Side-chain replacements in a nanobody directed at a YafQ family toxin

The target is a type II toxin-antitoxin system YafQ family toxin from Actinomycetota.

Target sequence: MLRVAYTAKFQRDVKRLKKKHYDLGPLEALIDLVAQNTPEALEELRRRHNMHDLKGEWSGSRECHVANAGDWLVIWRDEDTFVIFQRTGSHDDLFR

Starting nanobody, numbered sequentially rather than by an antibody scheme: QVQLVESGGGLVQAGGSLRLSCAASGRTSSISTMGWFRQAQGKEREFVATITWSGGSTYYTNSVKGRFTISRDDATNTVYLQMNSLKPEDTAIYYCAADTGYSSTGGQLSIFYDYWGQGTQVTVSS

Predicted complex (target, then binder):
Amino acid sequence: MLRVAYTAKFQRDVKRLKKKHYDLGPLEALIDLVAQNTPEALEELRRRHNMHDLKGEWSGSRECHVANAGDWLVIWRDEDTFVIFQRTGSHDDLFR
Amino acid sequence: QVQLVESGGGLVQAGGSLRLSCAASGRTSSISTMGWFRQAQGKEREFVATITWSGGSTYYTNSVKGRFTISRDDATNTVYLQMNSLKPEDTAIYYCAADTGYSSTGGQLSIFYDYWGQGTQVTVSS
């Protein structure tokens, strides 16, 4: 499993989700899945969470949906030995 | 705001037992999950056990299952960790944590907890 880090913005996003009364369980599960970094975990992220690479100002980062459907996104960047979670929330919260 | 105070740490021989307590005070009515994390010297803080307030569901890291029991007392807003069959590997600072957010998977990531106690040292000698 890769070591996990969180940006200050990610931590603020989590606090905002708490104020909106989100169930944080799916986010915990997703973070674990990303950290596994196995071929099986990556396939699940692609198939069930719509994982894809971001472009433009987010180049080098990946995005996925926390649930199979809905408007709850997570953005992270892969480093060789760890992952950095950058943002989480709705499309509008993250992209305007 | 919530304040958490741990007690019950100490030095114990391997095979022995300790009971940790964590009393919550302040705006405790919004707490949805409480639990214990630990940090051994030179390691990251790790999940030990959590208990949800609604339903009383309990969650444990694999290395403590069958040896540790988390429980709560609603009347005093206190959470306990009964630690039996202690091993030298259990040596760490044990932190009480509380969160007002809801998690259906038990709240096992430390980043999700807004309130933390000062920690209590548990040392298990061989």
């Amino acid at each position: 499993m890769l070591r996990v880090a969180y940006t200050a913005k990610f931590q603020r996003d989590v606090k905002r989700l708490k104020k909106k009364h989100y169930d944080l369980g799916p986010l915990e599960a997703l973070i674990d899945l990303v950290a596994q970094n196995t071929p099986e975990a990556l396939e699940e992220l692609r198939r069930r969470h719509n994982m894809h690479d971001l472009k433009g100002e987010w180049s080098g980062s990946r995005e996925c949906h926390v649930a199979n459907a809905g408007d709850w996104l997570v953005i992270w960047r892969d480093e060789d030995t760890f992952v950095i979670f950058q943002r989480t929330g709705s499309h509008d919260d993250l992209f305007r | 705001q919530v304040q958490l105070v741990e007690s019950g740490g100490g030095l114990v021989q391997a095979g022995g037992s300790l009971r940790l307590s964590c009393a919550a005070s302040g705006r405790t009515s919004s707490i949805s999950t409480m639990g214990w994390f630990r940090q051994a010297q030179g390691k990251e803080r790790e999940f030990v056990a959590t208990i949800t307030w609604s339903g009383g569901s309990t969650y444990y890291t694999n290395s403590v299952k069958g040896r540790f029991t988390i429980s709560r007392d609603d009347a005093t807003n206190t959470v306990y960790l009964q630690m039996n069959s202690l091993k030298p590997e259990d040596t760490a600072i044990y932190y009480c944590a509380a969160d007002t957010g809801y998690s259906s998977t038990g709240g096992q990531l430390s980043i999700f907890y807004d309130y933390w106690g000062q920690g209590t040292q548990v040392t298990v000698s061989s």

All structures and effects described here come from computation, and none is an experimental measurement.

1. The first mutant, G106L+I111L, alters the nanobody's CDR3 loop, where Gly106 grazes target Glu28 and Ile111 rests against target Tyr6, Phe10 and Gln11. Relative to the starting sequence, the pair greatly weakens the predicted association. Leu106 reaches target Leu24, Leu111 shifts to target Gln11, Arg12 and Lys15, and binder Tyr102 loses its hold on target Asp23 and Leu24. The loop appears displaced, although either replacement could be responsible. The starting sequence remains the working design.

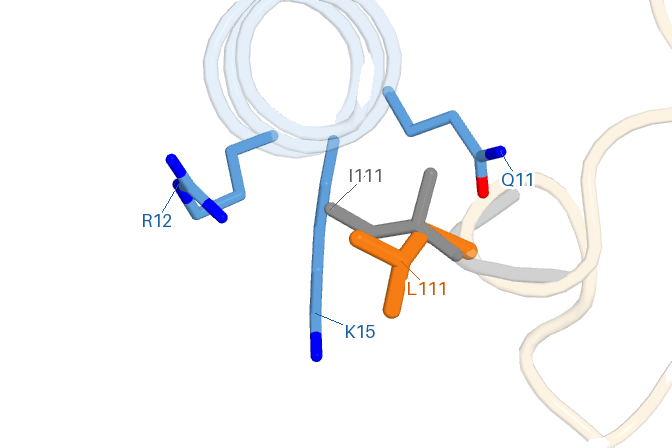
I111L near target Gln11, Arg12 and Lys15, with the old binder laid onto the new pose, the old side chain in gray, the new in orange and target residues in blue. Dashes in these pictures mark polar contacts in a single prediction; a bond that most other predictions lack is treated as absent in the text.

2. F112Y adds a hydroxyl to a CDR3 ring that lies against target Val14, Leu24, Leu27 and Glu28, at a position whose backbone hydrogen-bonds to target Lys18. This mutant is predicted to bind far more weakly than the working design, and it is dropped. No reliable binding arrangement emerges for it. The largely hydrophobic surroundings may offer the hydroxyl neither room nor a partner.

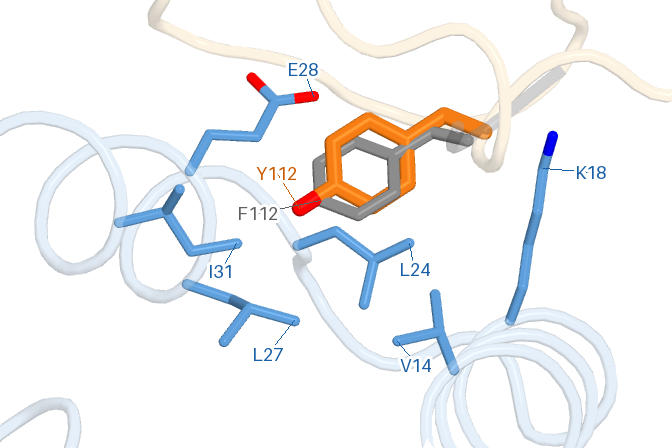
F112Y among target Val14, Lys18, Leu24, Leu27, Glu28 and Ile31.

3. Consider S103T+T105D. In CDR3, Ser103 touches target Leu24 and hydrogen-bonds to the Gly25 backbone and to Glu28, while Thr105 touches Gly25 and also bonds to Glu28. The predicted affinity is lowered, so neither replacement is kept. Thr103 only skims these residues, Asp105 puts a negative charge beside target Glu28, and the backbone of binder Gly107 loses its bond to that glutamate. Repulsion and crowding by the added methyl group are both plausible causes.

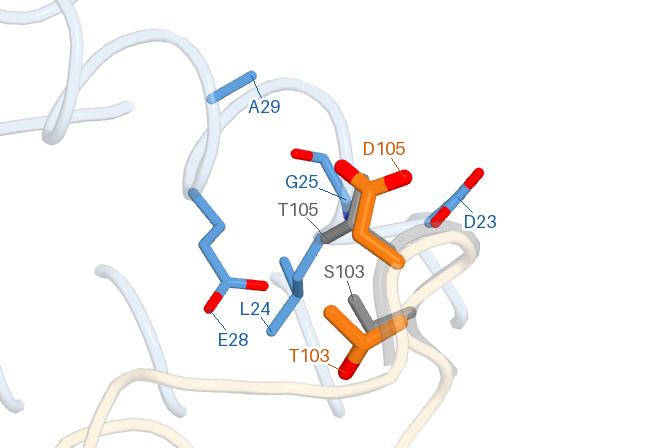
S103T+T105D beside target Asp23, Leu24, Gly25, Glu28 and Ala29.

4. T105R replaces the same threonine, with its contact to target Gly25 and hydrogen bond to Glu28, on its own. The replacement strengthens the modelled association and enters the working design. Arg105 lies along Gly25, Glu28 and Ala29 of the target helix, although the threonine's hydrogen bond disappears, as does that from the backbone of binder Leu109 to Glu28. No salt bridge is seen, so the gain may reflect broader coverage of the helix, perhaps helped by a positive charge near an acidic surface.

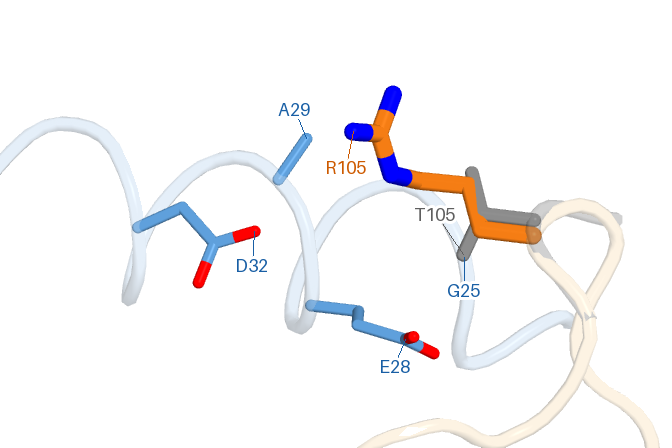
T105R with target Gly25, Glu28, Ala29 and Asp32.

5. Y102I+R105T restores that threonine in place of the arginine lying along the helix, and replaces CDR3 Tyr102, which leans on target Asp23 and makes a backbone-to-backbone hydrogen bond with Leu24. The mutant is expected to bind more weakly than the working design and is set aside. Ile102 keeps the backbone bond but not the Asp23 contact. Thr105 regains its bond to target Glu28, while binder Ser103 loses its contacts. The reversion alone could explain the decline, leaving the cost of isoleucine uncertain.

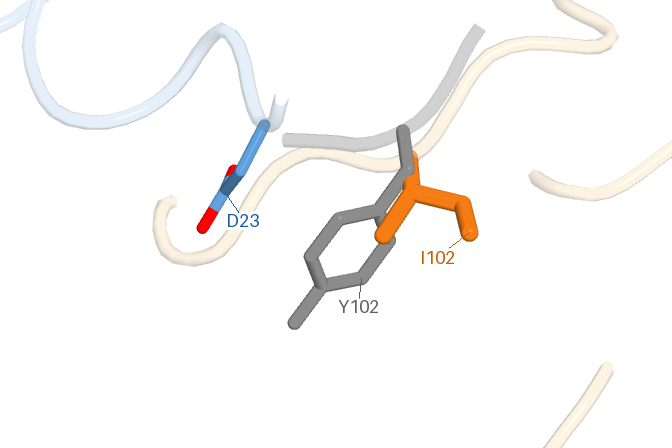
Y102I next to target Asp23.

6. Consider L109H+F112L, also in CDR3. Leu109 sits against target Glu28 and Ile31, and Phe112 covers the hydrophobic patch formed by target Val14, Leu24 and Leu27. The computed affinity is raised, and both replacements are carried forward. His109 retains the leucine's contacts, hydrogen-bonds to target Glu28 and Asp32, and restores the backbone bond to Glu28. The smaller Leu112 still touches Leu24 and Glu28 and keeps the backbone bond to Lys18. Histidine's ability to donate hydrogen bonds to acidic residues is an attractive explanation, but its contribution is not isolated.

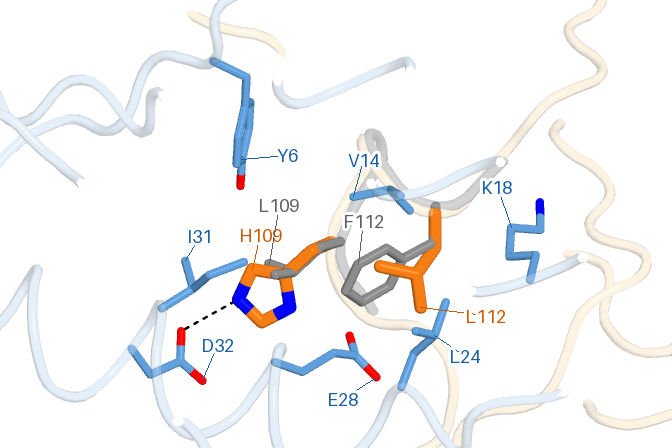
L109H+F112L with target Val14, Lys18, Leu24, Glu28, Ile31 and Asp32.

7. Y102D+D114E replaces the tyrosine beside target Asp23 and lengthens CDR3 Asp114, which forms a salt bridge with target Lys18. Relative to the working design, the pair severely weakens the predicted association and is discarded. The complex cannot be modelled with confidence. An aspartate at 102 would presumably repel Asp23 while giving up the ring's contact surface, though the longer acid at 114 may also contribute.

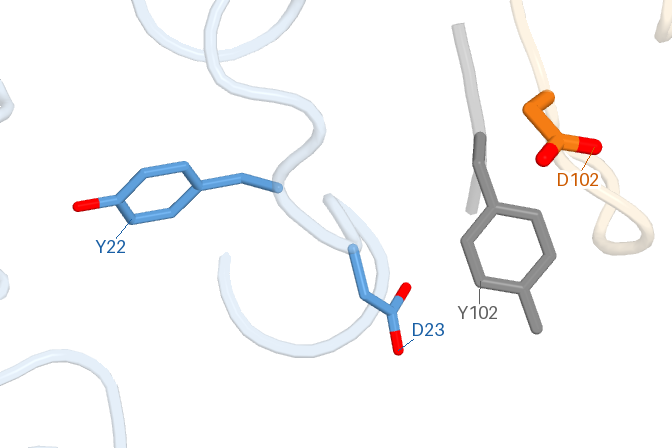
Y102D near target Tyr22 and Asp23, with the mutant laid onto the earlier design's pose.

8. I111Y puts an aromatic ring in place of the isoleucine that meets Tyr6 on a target strand and Phe10 and Gln11 on a helix. The mutant is predicted to show much weaker binding, and the working design keeps Ile111. Tyr111 touches target Tyr6, Phe10, Val14 and Ile31, but leaves Gln11, and binder His109 loses contact with Ile31. The larger side chain seems to intrude on its neighbour's space, so reaching more hydrophobic residues need not mean a better fit.

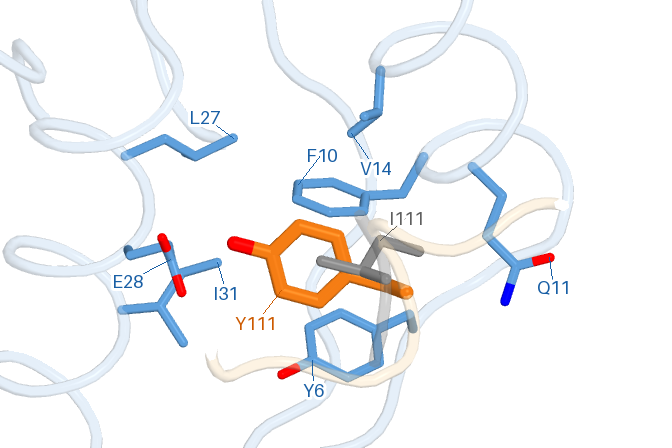
I111Y among target Tyr6, Phe10, Gln11, Val14 and Ile31.

9. Consider T100E, at a CDR3 position with no persistent contact with the target. The predicted affinity is neither appreciably raised nor lowered, and the replacement is not adopted here. Glu100 likewise finds no stable partner, which probably explains why the added charge matters so little.

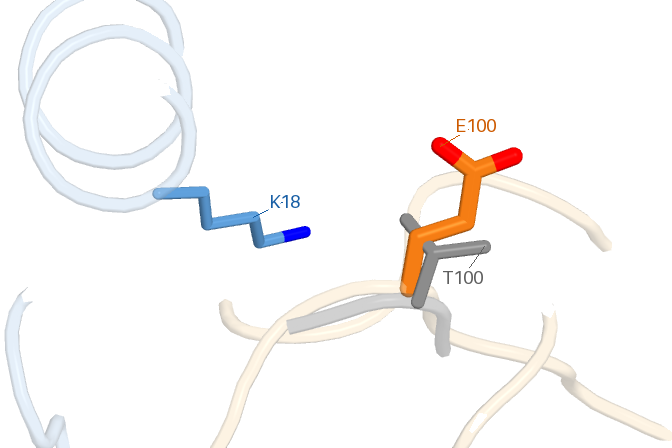
T100E in the vicinity of target Lys18.

10. R105I+L112I introduces isoleucine both where arginine spans target Gly25, Glu28 and Ala29 and where leucine meets target Leu24 and Glu28. The pair leaves the modelled association essentially unaltered, and the working design stands. Ile105 still covers Gly25 and Glu28, and Ile112 reproduces the leucine's contacts, including the backbone bond to Lys18. Unless opposing effects cancel, this suggests that position 105 does not require a positive charge and that 112 accepts either aliphatic shape.

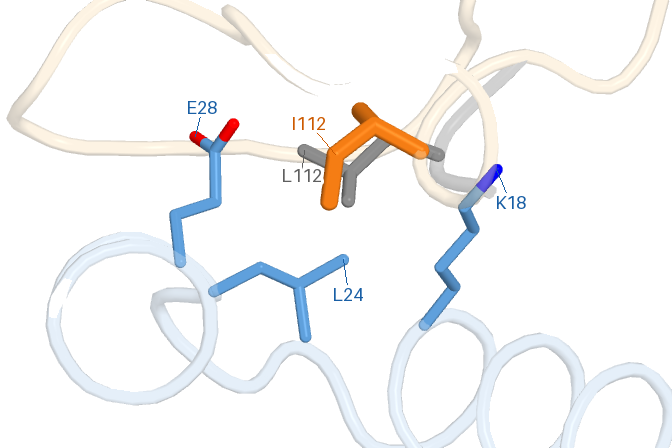
L112I with target Lys18, Leu24 and Glu28.

11. G101D gives an acidic side chain to a CDR3 glycine that only brushes target Lys18. This mutant is expected to bind far more weakly than the working design and is not retained. Asp101 lies against Lys18 without forming a salt bridge. Although small contacts appear elsewhere, binder Tyr102 comes away from target Asp23 and Leu24, and Ser103 loses its bond to the Gly25 backbone. Glycine's small size or flexibility probably allows these next residues to seat properly.

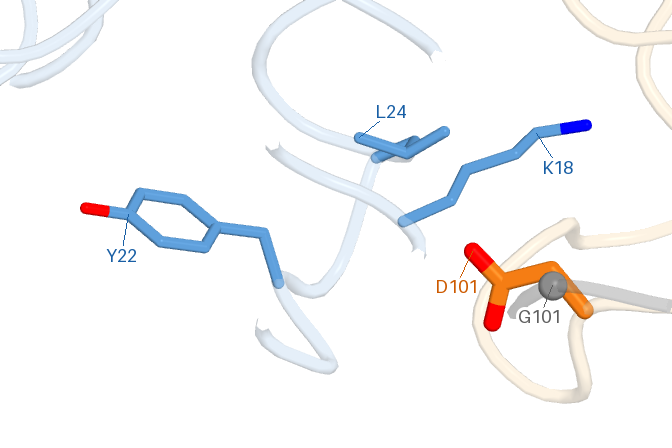
G101D near target Lys18, Tyr22 and Leu24.

12. Consider G106P+S110G, at CDR3 positions in marginal contact with target Glu28 and Tyr6, respectively. The computed affinity is sharply lowered, and both replacements are dropped. Pro106 remains peripheral and Gly110 has no lasting contact. Binder Arg105 gains salt bridges to target Glu28 and Asp32, but Ser103 and Gly107 lose their hydrogen bonds to Glu28. Stiffening one position while loosening another may reshape the loop, at a cost the new salt bridges do not repay.

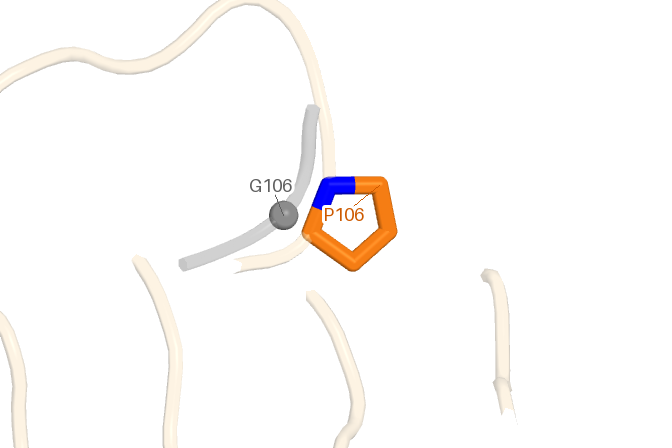
G106P, with no target residue near enough to be drawn.

13. D99E+Q108K changes CDR3 Asp99, which forms a salt bridge with target Lys18, and Gln108, whose backbone hydrogen-bonds to target Glu28. Relative to the working design, the pair weakens the predicted association and is not kept. Glu99 preserves the salt bridge and Lys108 the backbone bond, so the contacts do not explain the decline.

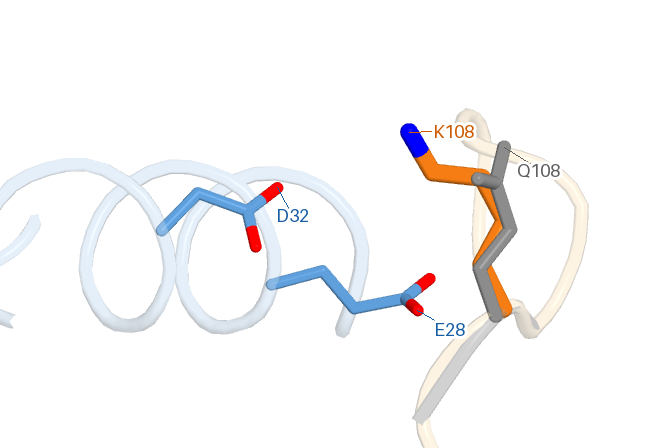
Q108K near target Glu28 and Asp32.

14. G107H replaces a CDR3 glycine that hydrogen-bonds to target Glu28 through its backbone. The mutant is predicted to show far weaker binding, so the glycine stays. His107 touches target Leu24 and makes its own bond to Glu28, but binder His109 loses a bond to Glu28 and Leu112 loses contact with Leu24. The new ring apparently competes for partners that the loop already engages, and a salt bridge gained between binder Arg105 and target Asp32 does not compensate.

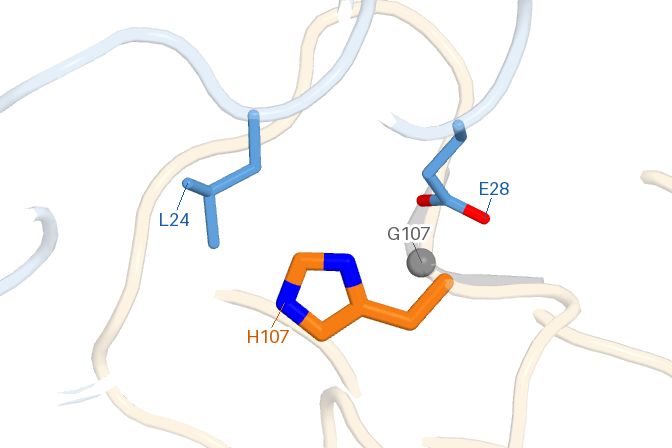
G107H with target Leu24 and Glu28.

15. Consider I111S+D114E, which alters the isoleucine against target Tyr6, Phe10 and Gln11 and the aspartate paired with target Lys18. The predicted affinity is lowered, and the working design is unchanged. Ser111 touches and hydrogen-bonds to Tyr6 but no longer reaches Phe10 or Gln11, while Glu114 pairs with Lys15 instead. Binder Leu112 slides from target Leu24 to Val14, and framework Glu44 loses contact with target Arg3. Either the reduced hydrophobic bulk or the relocated salt bridge could underlie the loss.

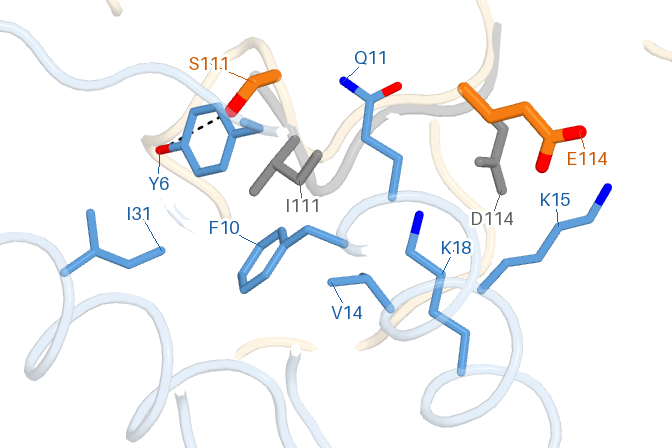
I111S+D114E with target Tyr6, Phe10, Gln11, Lys15 and Lys18.

16. D99F+T100E removes the aspartate at 99, also paired with target Lys18, and again puts glutamate in place of the uninvolved Thr100. Together the replacements strengthen the modelled association, and both join the working design. Phe99 only grazes Lys18, whereas Glu100 now hydrogen-bonds to it through the backbone. Since T100E alone had little effect, the gain seems to need Phe99, by itself or with Glu100. The salt bridge from position 99 appears dispensable, perhaps because binder Asp114 still supplies one.

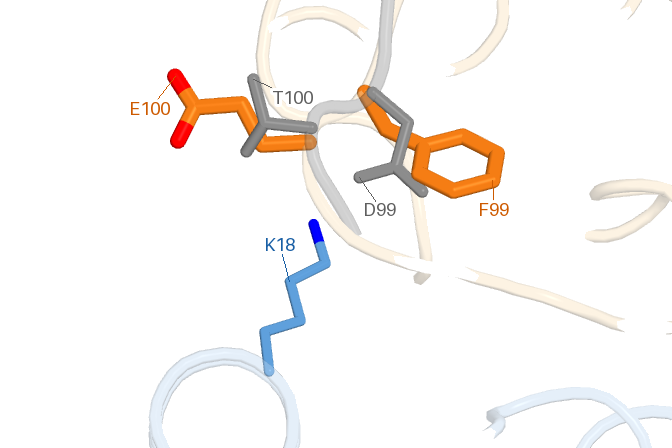
D99F+T100E beside target Lys18.

17. G106A+G107L adds side chains to the adjacent glycines, of which the first skims target Glu28 and the second bonds to it through the backbone. The mutant is expected to bind much more weakly and is discarded. Neither new residue engages the target closely, and the bond from position 107 is gone. Binder Phe99 gains contact with target Lys18 and Leu24, but Glu100 loses its bond to Lys18 and Ser103 its hold on Leu24 and Glu28. This stretch of the loop probably depends on conformations most accessible to glycine.

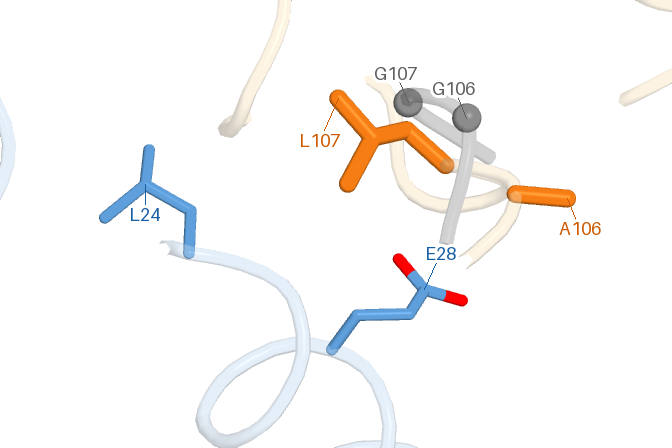
G106A+G107L near target Leu24 and Glu28.

The best design overall is mutant 16, which carries D99F+T100E+T105R+L109H+F112L and is predicted to bind far better than the starting nanobody, with a confidently modelled interface.

Final sequence: QVQLVESGGGLVQAGGSLRLSCAASGRTSSISTMGWFRQAQGKEREFVATITWSGGSTYYTNSVKGRFTISRDDATNTVYLQMNSLKPEDTAIYYCAAFEGYSSRGGQHSILYDYWGQGTQVTVSS

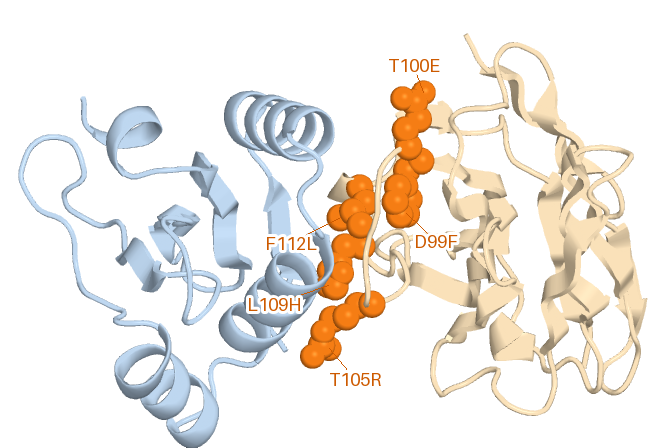
The whole final complex, with the target in pale blue, the binder in pale orange and side chains that differ from the start as orange spheres.

The predictions favor a CDR3 loop that surrounds target Glu28 with hydrogen bonds, from Ser103, His109 and the backbone of residues 107 to 109. Binder Tyr102 and Ser104 hold the adjoining Asp23 and Leu24 region, with Ser104 bonding to Asp23. Position 105 favors a side chain that covers the helix, with arginine preferred to threonine and isoleucine apparently tolerated, while histidine at 109 also reaches target Asp32.

The hydrophobic contacts favor moderate size: isoleucine at 111 against target Tyr6 and Phe10, and leucine or isoleucine at 112 against Leu24. Target Lys18 is met by Asp114 and the backbone at 100 and 112, with phenylalanine at 99 favored alongside Glu100. Outside the loop, framework Glu44 forms a salt bridge with target Arg3.

The predictions argue against tyrosine at 111 or 112 and against replacing Gly101 or Gly107. Less certainly, because these changes came in pairs, they also disfavor replacing Gly106 and placing acids at 102 or 105, next to target Asp23 and Glu28. Throughout, new contacts are poor compensation when they disturb the loop's existing hold on Leu24 and Glu28.